Mutating a nanobody against a Pseudomonas DUF3077 protein

Our target is a DUF3077 domain-containing protein from Pseudomonas: MIKPTPNPPSPRNGHLFTVSPDIQTEALLANASEDLLSISAIAADLADDVEGRSRSVALAISRMADGVYLLVERALDHIDSPNPAAPAVKA

We start from this nanobody, numbered sequentially rather than by an antibody scheme: QVQLVESGGGLVQAGGSLRLSCAASGFEGGFRALYWYRQAPGKEREWVAAILISSGTSEYADSVKGRFTISRDNAKNTVYLQMNSLKPEDTAVYYCYVRDGGKYWGQGTQVTVSA

This is the structural model for those sequences.
Amino acid sequence: MIKPTPNPPSPRNGHLFTVSPDIQTEALLANASEDLLSISAIAADLADDVEGRSRSVALAISRMADGVYLLVERALDHIDSPNPAAPAVKA
Amino acid sequence: QVQLVESGGGLVQAGGSLRLSCAASGFEGGFRALYWYRQAPGKEREWVAAILISSGTSEYADSVKGRFTISRDNAKNTVYLQMNSLKPEDTAVYYCYVRDGGKYWGQGTQVTVSA
Repeated sequence: MIKPTPNPPSPRNGHLFTVSPDIQTEALLANASEDLLSISAIAADLADDVEGRSRSVALAISRMADGVYLLVERALDHIDSPNPAAPAVKA
Repeated sequence: QVQLVESGGGLVQAGGSLRLSCAASGFEGGFRALYWYRQAPGKEREWVAAILISSGTSEYADSVKGRFTISRDNAKNTVYLQMNSLKPEDTAVYYCYVRDGGKYWGQGTQVTVSA
């Protein structure tokens, strides 16, 4: 179904209720983060079943997935505002 | 009840070393990654280091690479930040952070590096 009013988007004010890009991005990155953990675990498991060059490749894949996971989680942290305005620990 | 407690901060001379600890409790089934952040007075909080608990894979901010080492002791649910060759620019409150079903910050530990 085609919308009859292809207006240019008003910057945040004329919106009915639009999903914040940060909320959608957070969900996408969280899903990617889970996939990276799975890739790492699968590669580590493969490394235990093979030897030589194949083992080295599997370990490299696992390590790369770990590194990318940590980068994605940093990006999620930045989106979530790293400000300690609401500390988890109180006196 | 989820809790993160930092310790090991203090006053040290430039070139010295400190080891920070972040003890985690209340995470059912453990946690996946832990991050160290720091915040100097009047500055934005900045990321310092991260570790993936399962593998020990670690990442560092460029400003601390080669001087800081993050490590874990899974039996104690504790992550460490070994800080060597400290500089006055490293002076900050250091926080550990875990994102696992929620966002959890410790209360921080002060590190002060004097010239």

The site is mostly helical. The target offers a hydrophobic patch of L37, Y69 and L70, with acidic D66 beside it and E73, D77 and D80 farther along. The nanobody's CDR1 and CDR2 cover the patch and D66, while CDR3 meets the acidic stretch.

All the structures and binding outcomes we will see are predictions, with no measurements behind them. Each design is compared with the best so far, which we call the parent sequence.

1. We begin with L52→Y and E59→F in CDR2, and the pair is predicted to be damaging. In the parent sequence, L52 lies against the target's L37, D66 and Y69, and E59 against its L70. The mutant cannot be placed reliably on the target. The aromatic rings may be too bulky here, though we cannot separate their effects. We keep neither.

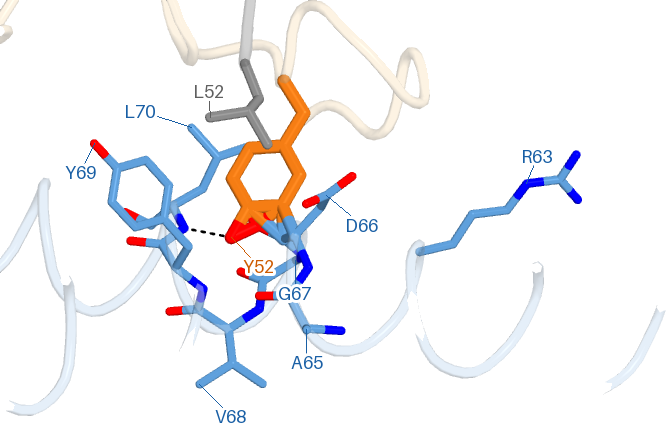
L52→Y near target D66, Y69 and L70, with the old side chain gray, the new one orange and target residues blue. Throughout, dashed lines are the polar contacts of just the one model drawn; some don't hold up in repeat predictions, and the text doesn't count them.

2. Next come Y35→W in CDR1 and T57→S in CDR2, which are predicted to be tolerated. Y35 hydrogen-bonds to the backbone of target L70 and contacts L70, E73 and R74; tryptophan retains only the E73 contact. Serine, like threonine, offers a hydroxyl to target D66. The tyrosine's contacts may therefore matter less than they appear to. The parent sequence stands.

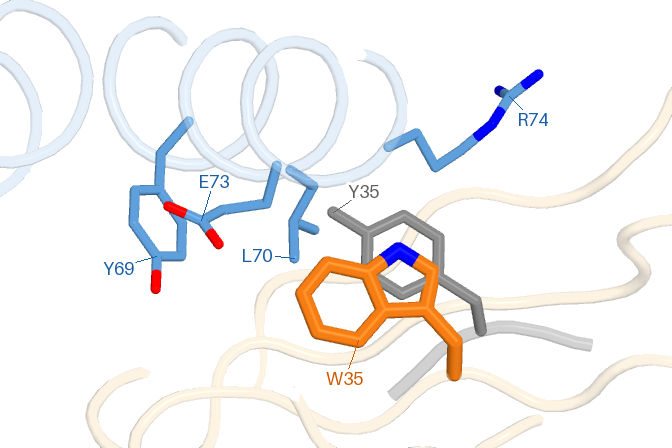
Y35→W beside target Y69, L70, E73 and R74.

3. R32→K in CDR1 with L52→K is predicted to be advantageous. Position 32 gives up a salt bridge to target E34, stays against L37 and reaches Y69. K52 lies along target D66, Y69 and L70 and forms a salt bridge with D66. Lysine plausibly suits this spot because its carbon chain covers hydrophobic surface while its tip meets the acid. Elsewhere, binder R99 gains a salt bridge to target D77, and binder T57 loses its hydrogen bond to D66. Both mutations go forward and share the credit.

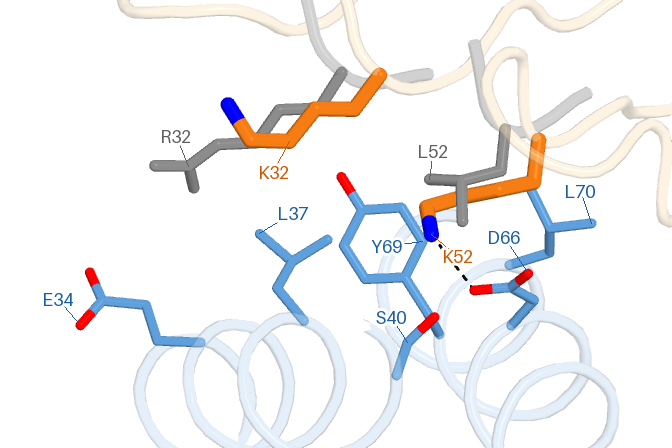
R32→K and L52→K among target E34, L37, D66, Y69 and L70.

4. Now take T57→V alone: it is predicted to be advantageous. In the parent sequence, threonine rests against target D66 without hydrogen-bonding to it. Valine has a similar shape, with a methyl in place of the hydroxyl, and contacts target R63 as well as D66. A likely explanation is that an underused polar group gives way to better packing. V57 joins the parent sequence.

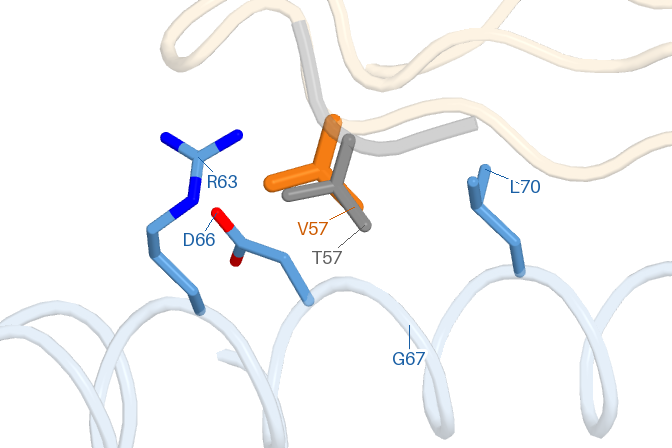
T57→V with target R63, D66, G67 and L70.

5. E28→P in CDR1 and R99→K in CDR3 are predicted to be tolerated, with no net gain. Position 28 makes no lasting contact either way. R99 forms salt bridges with target E26, E73 and D80 and leans on L76, whereas lysine pairs with E73 and D77. Binder E59 also picks up target L71, and binder W105 picks up P87. Either positive side chain seems to serve this acidic stretch. Neither mutation is carried forward from this design.

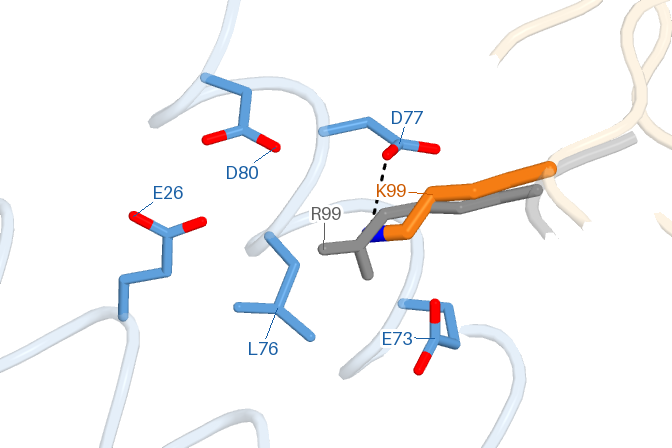
R99→K facing target E26, E73, L76, D77 and D80.

6. In CDR2, S55→N with S58→F is predicted to be severely damaging. S55 hydrogen-bonds to target D66, and S58 only grazes target L70. No dependable binding mode emerges for the mutant. Asparagine may spoil the geometry of that bond, or phenylalanine may disturb the loop. We discard both.

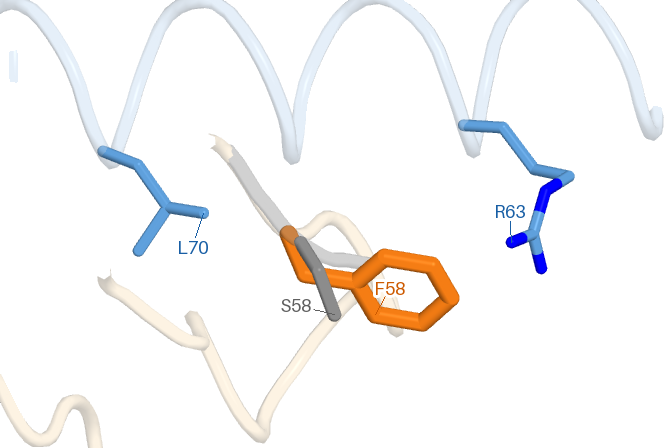
S58→F laid onto the parent sequence's pose, near target R63 and L70.

7. What about S55→T with R99→A? This is predicted to be strongly damaging, and the nanobody's position becomes uncertain. Alanine cannot make arginine's salt bridges to target E26, E73 and D80, which is a plausible cause. But threonine also adds a branch where serine bonds to target D66, so either could contribute. The parent sequence is unchanged.

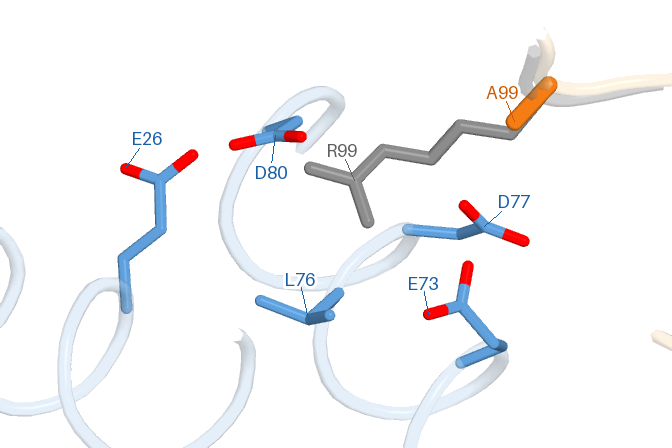
R99→A laid onto the parent sequence's pose, with target E26, E73, D77 and D80.

8. Combining Y35→A with R99→K is predicted to be advantageous. Alanine gives up the hydrogen bond to target L70 and the contacts with E73 and R74, and makes no steady contact itself. K99 again pairs with target E73 and D77. Binder E59 gains target L71 and binder Y95 gains P87, while binder K32 loses Y69. Since R99→K brings no gain in design 5, removing the tyrosine may let the surfaces settle differently, but the contacts do not establish that. Both mutations enter the parent sequence.

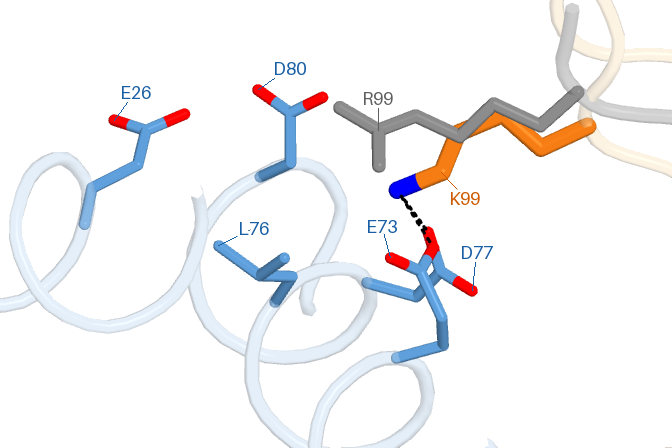
R99→K amid target E26, E73, L76, D77 and D80.

9. K52→L and K99→R restore two starting residues, a change predicted to be highly damaging. Arginine keeps the salt bridges to target E73 and D77 and adds contact with L76. Leucine still lies against target D66, Y69 and L70, but cannot form the salt bridge with D66. That missing charge pair is the likeliest explanation, although position 52 is not tested alone. We retain both lysines.

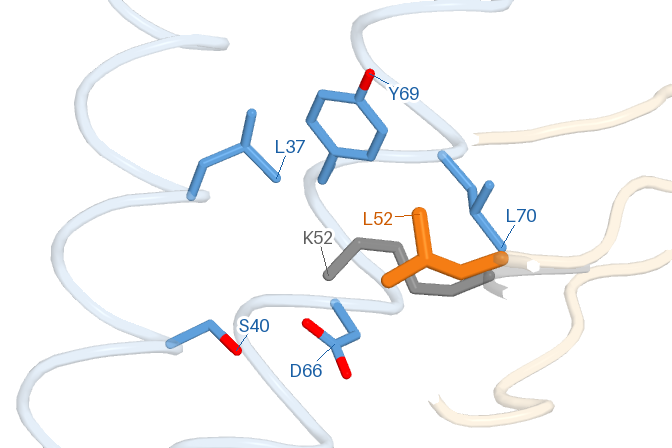
K52→L beside target L37, S40, D66, Y69 and L70.

10. With K32→N and S54→D, the effect is predicted to be very damaging. K32 normally contacts target L37, and S54 sits at the fringe of target D66. We have no trustworthy complex to inspect, but removing a positive charge and adding a negative one near D66 could work against an acidic surface. Neither is kept.

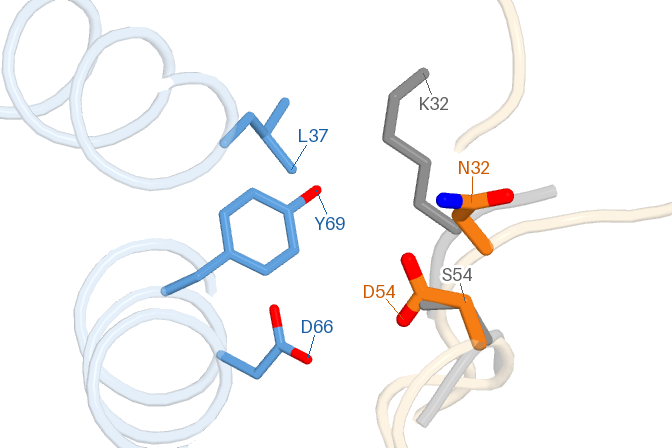
K32→N and S54→D laid onto the parent sequence's pose, by target L37, D66 and Y69.

11. S55→A plus K99→E is predicted to be severely damaging. S55 bonds to target R63 through backbone and also to D66, and alanine has no hydroxyl to offer. Glutamate puts a negative charge where lysine pairs with target E73 and D77. Repulsion is a reasonable inference, though the mutant finds no convincing placement. We stay with the parent sequence.

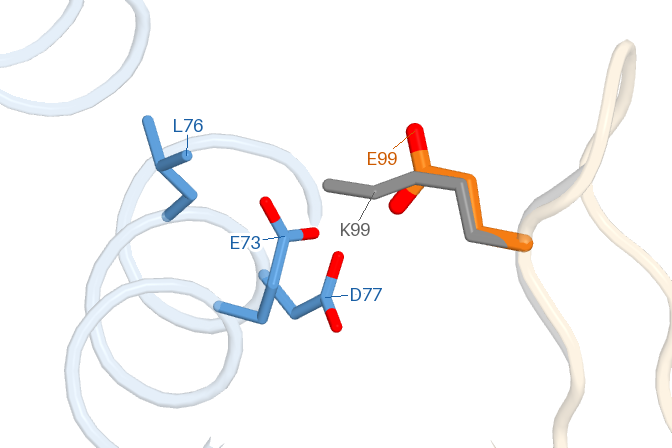
K99→E laid onto the parent sequence's pose, opposite target E73, L76 and D77.

12. Two CDR3 mutations, K99→Y and K103→L, are predicted to be strongly damaging, leaving the complex poorly defined. In the parent sequence, K99 pairs with target E73 and D77, and K103 with D80. Uncharged replacements cannot make these salt bridges, and their hydrophobic surface apparently does not compensate. Both are dropped.

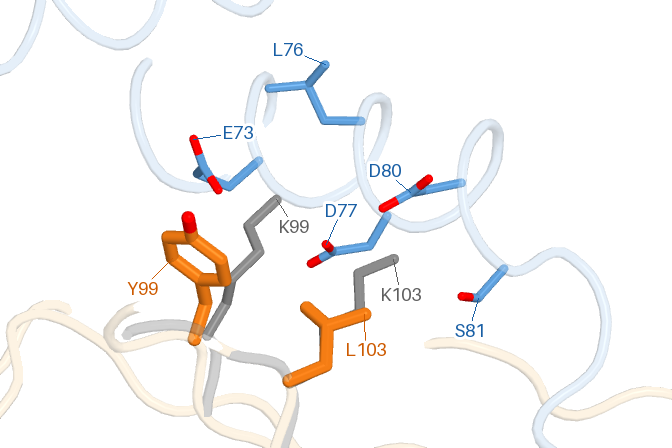
K99→Y and K103→L laid onto the parent sequence's pose, along target E73, L76, D77 and D80.

13. Back in CDR2, I51→W with K52→Y is predicted to be highly damaging. I51 only brushes target L70, while K52 covers the patch and pairs with target D66. The mutant's arrangement is unreliable, so lost charge and added bulk both remain candidates. Tyrosine at 52 also fares poorly in design 1, again with a partner mutation. The parent sequence holds.

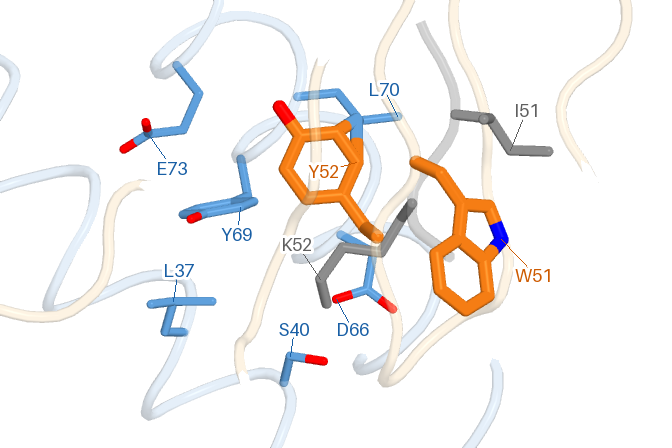
I51→W and K52→Y near target L37, D66, Y69, L70 and E73.

14. The pairing of A33→P in CDR1 with S58→Q is predicted to be very damaging. Both original residues have only marginal contact, A33 with target Y69 and L70, and S58 with L70. The mutant has no clear docking position, and lost contacts hardly explain why. Proline might distort the backbone next to binder K32. We keep neither mutation.

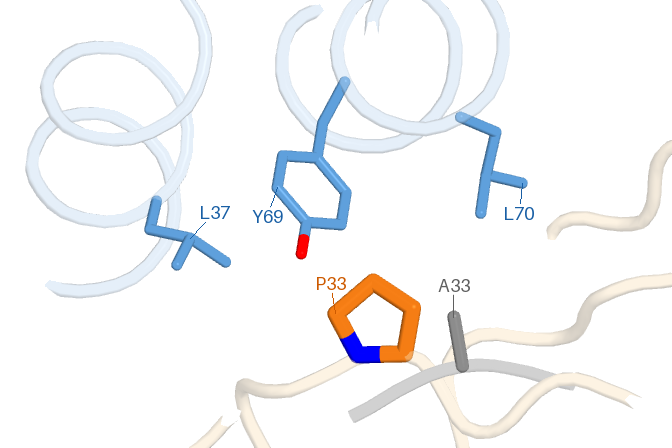
A33→P next to target L37, Y69 and L70.

15. On its own, S58→M is predicted to be tolerated. Methionine, like serine, just skims target L70, and binder Y95 loses its contact with target P87 at little apparent cost. Position 58 can thus accept a longer side chain. That casts some suspicion on the partner mutations in designs 6 and 14, without clearing phenylalanine or glutamine. S58 stays.

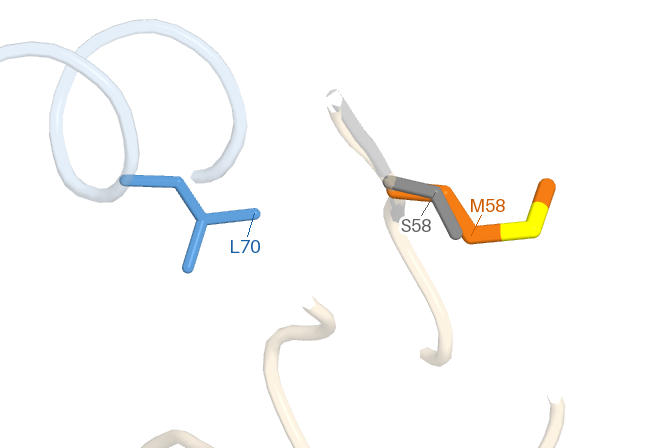
S58→M beside target L70.

16. V57→I is predicted to be neutral. Isoleucine touches target R63 and D66 just as valine does, so its extra carbon seems to add little. We keep valine.

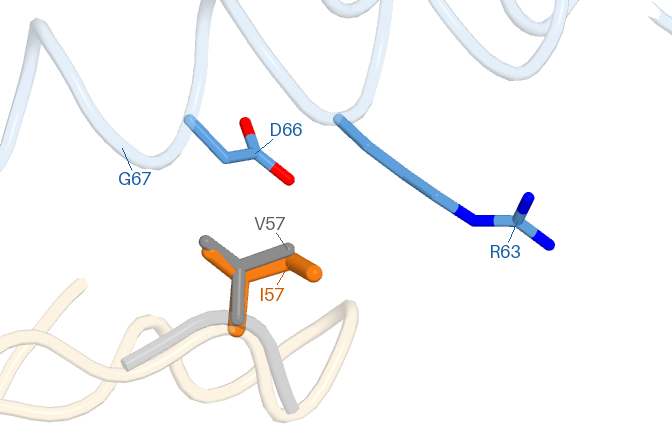
V57→I with target R63, D66 and G67.

The best overall is design 8, which carries R32→K, Y35→A, L52→K, T57→V and R99→K: QVQLVESGGGLVQAGGSLRLSCAASGFEGGFKALAWYRQAPGKEREWVAAIKISSGVSEYADSVKGRFTISRDNAKNTVYLQMNSLKPEDTAVYYCYVKDGGKYWGQGTQVTVSA

It is predicted to be far better than the starting nanobody, with moderate confidence in the modelled interface.

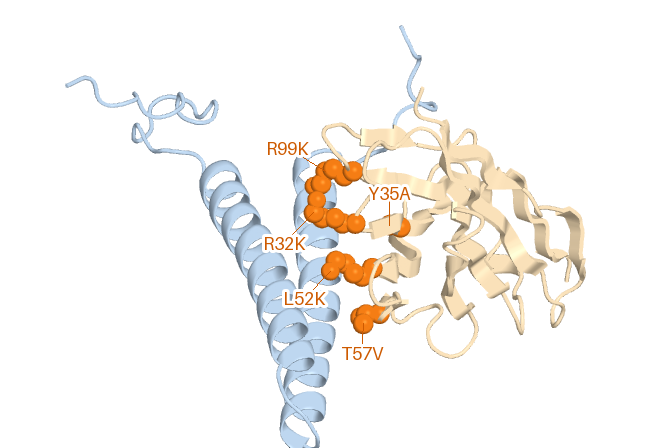
The final complex, with the target pale blue, the binder pale orange and side chains that differ from the start as orange spheres.

So what does this target want? The predictions favor positive side chains set against its acids. Lysine at binder position 52 pairs with target D66 while covering Y69 and L70. In CDR3, K99 meets target E73 and D77, and K103 meets D80; arginine at 99 can make similar pairs.

Around these charges, the predictions favor keeping serine at binder position 55 to hydrogen-bond with target D66, a branched hydrophobic residue such as valine or isoleucine at 57, and, alongside K99, a small alanine at 35. Binder K32 covers target L37, and binder A50 and E59 cover L70. Binder Y97 hydrogen-bonds to target D77, while framework residues R45, W47 and Y95 rest on target P84, R74 and P87, respectively.

The predictions disfavor removing or reversing the positive charges, adding an acid near target D66, crowding CDR2 with aromatic rings, replacing binder S55 and placing proline at 33. Each of those warnings comes from paired mutations, so the overall pattern is firmer than the blame on any one residue.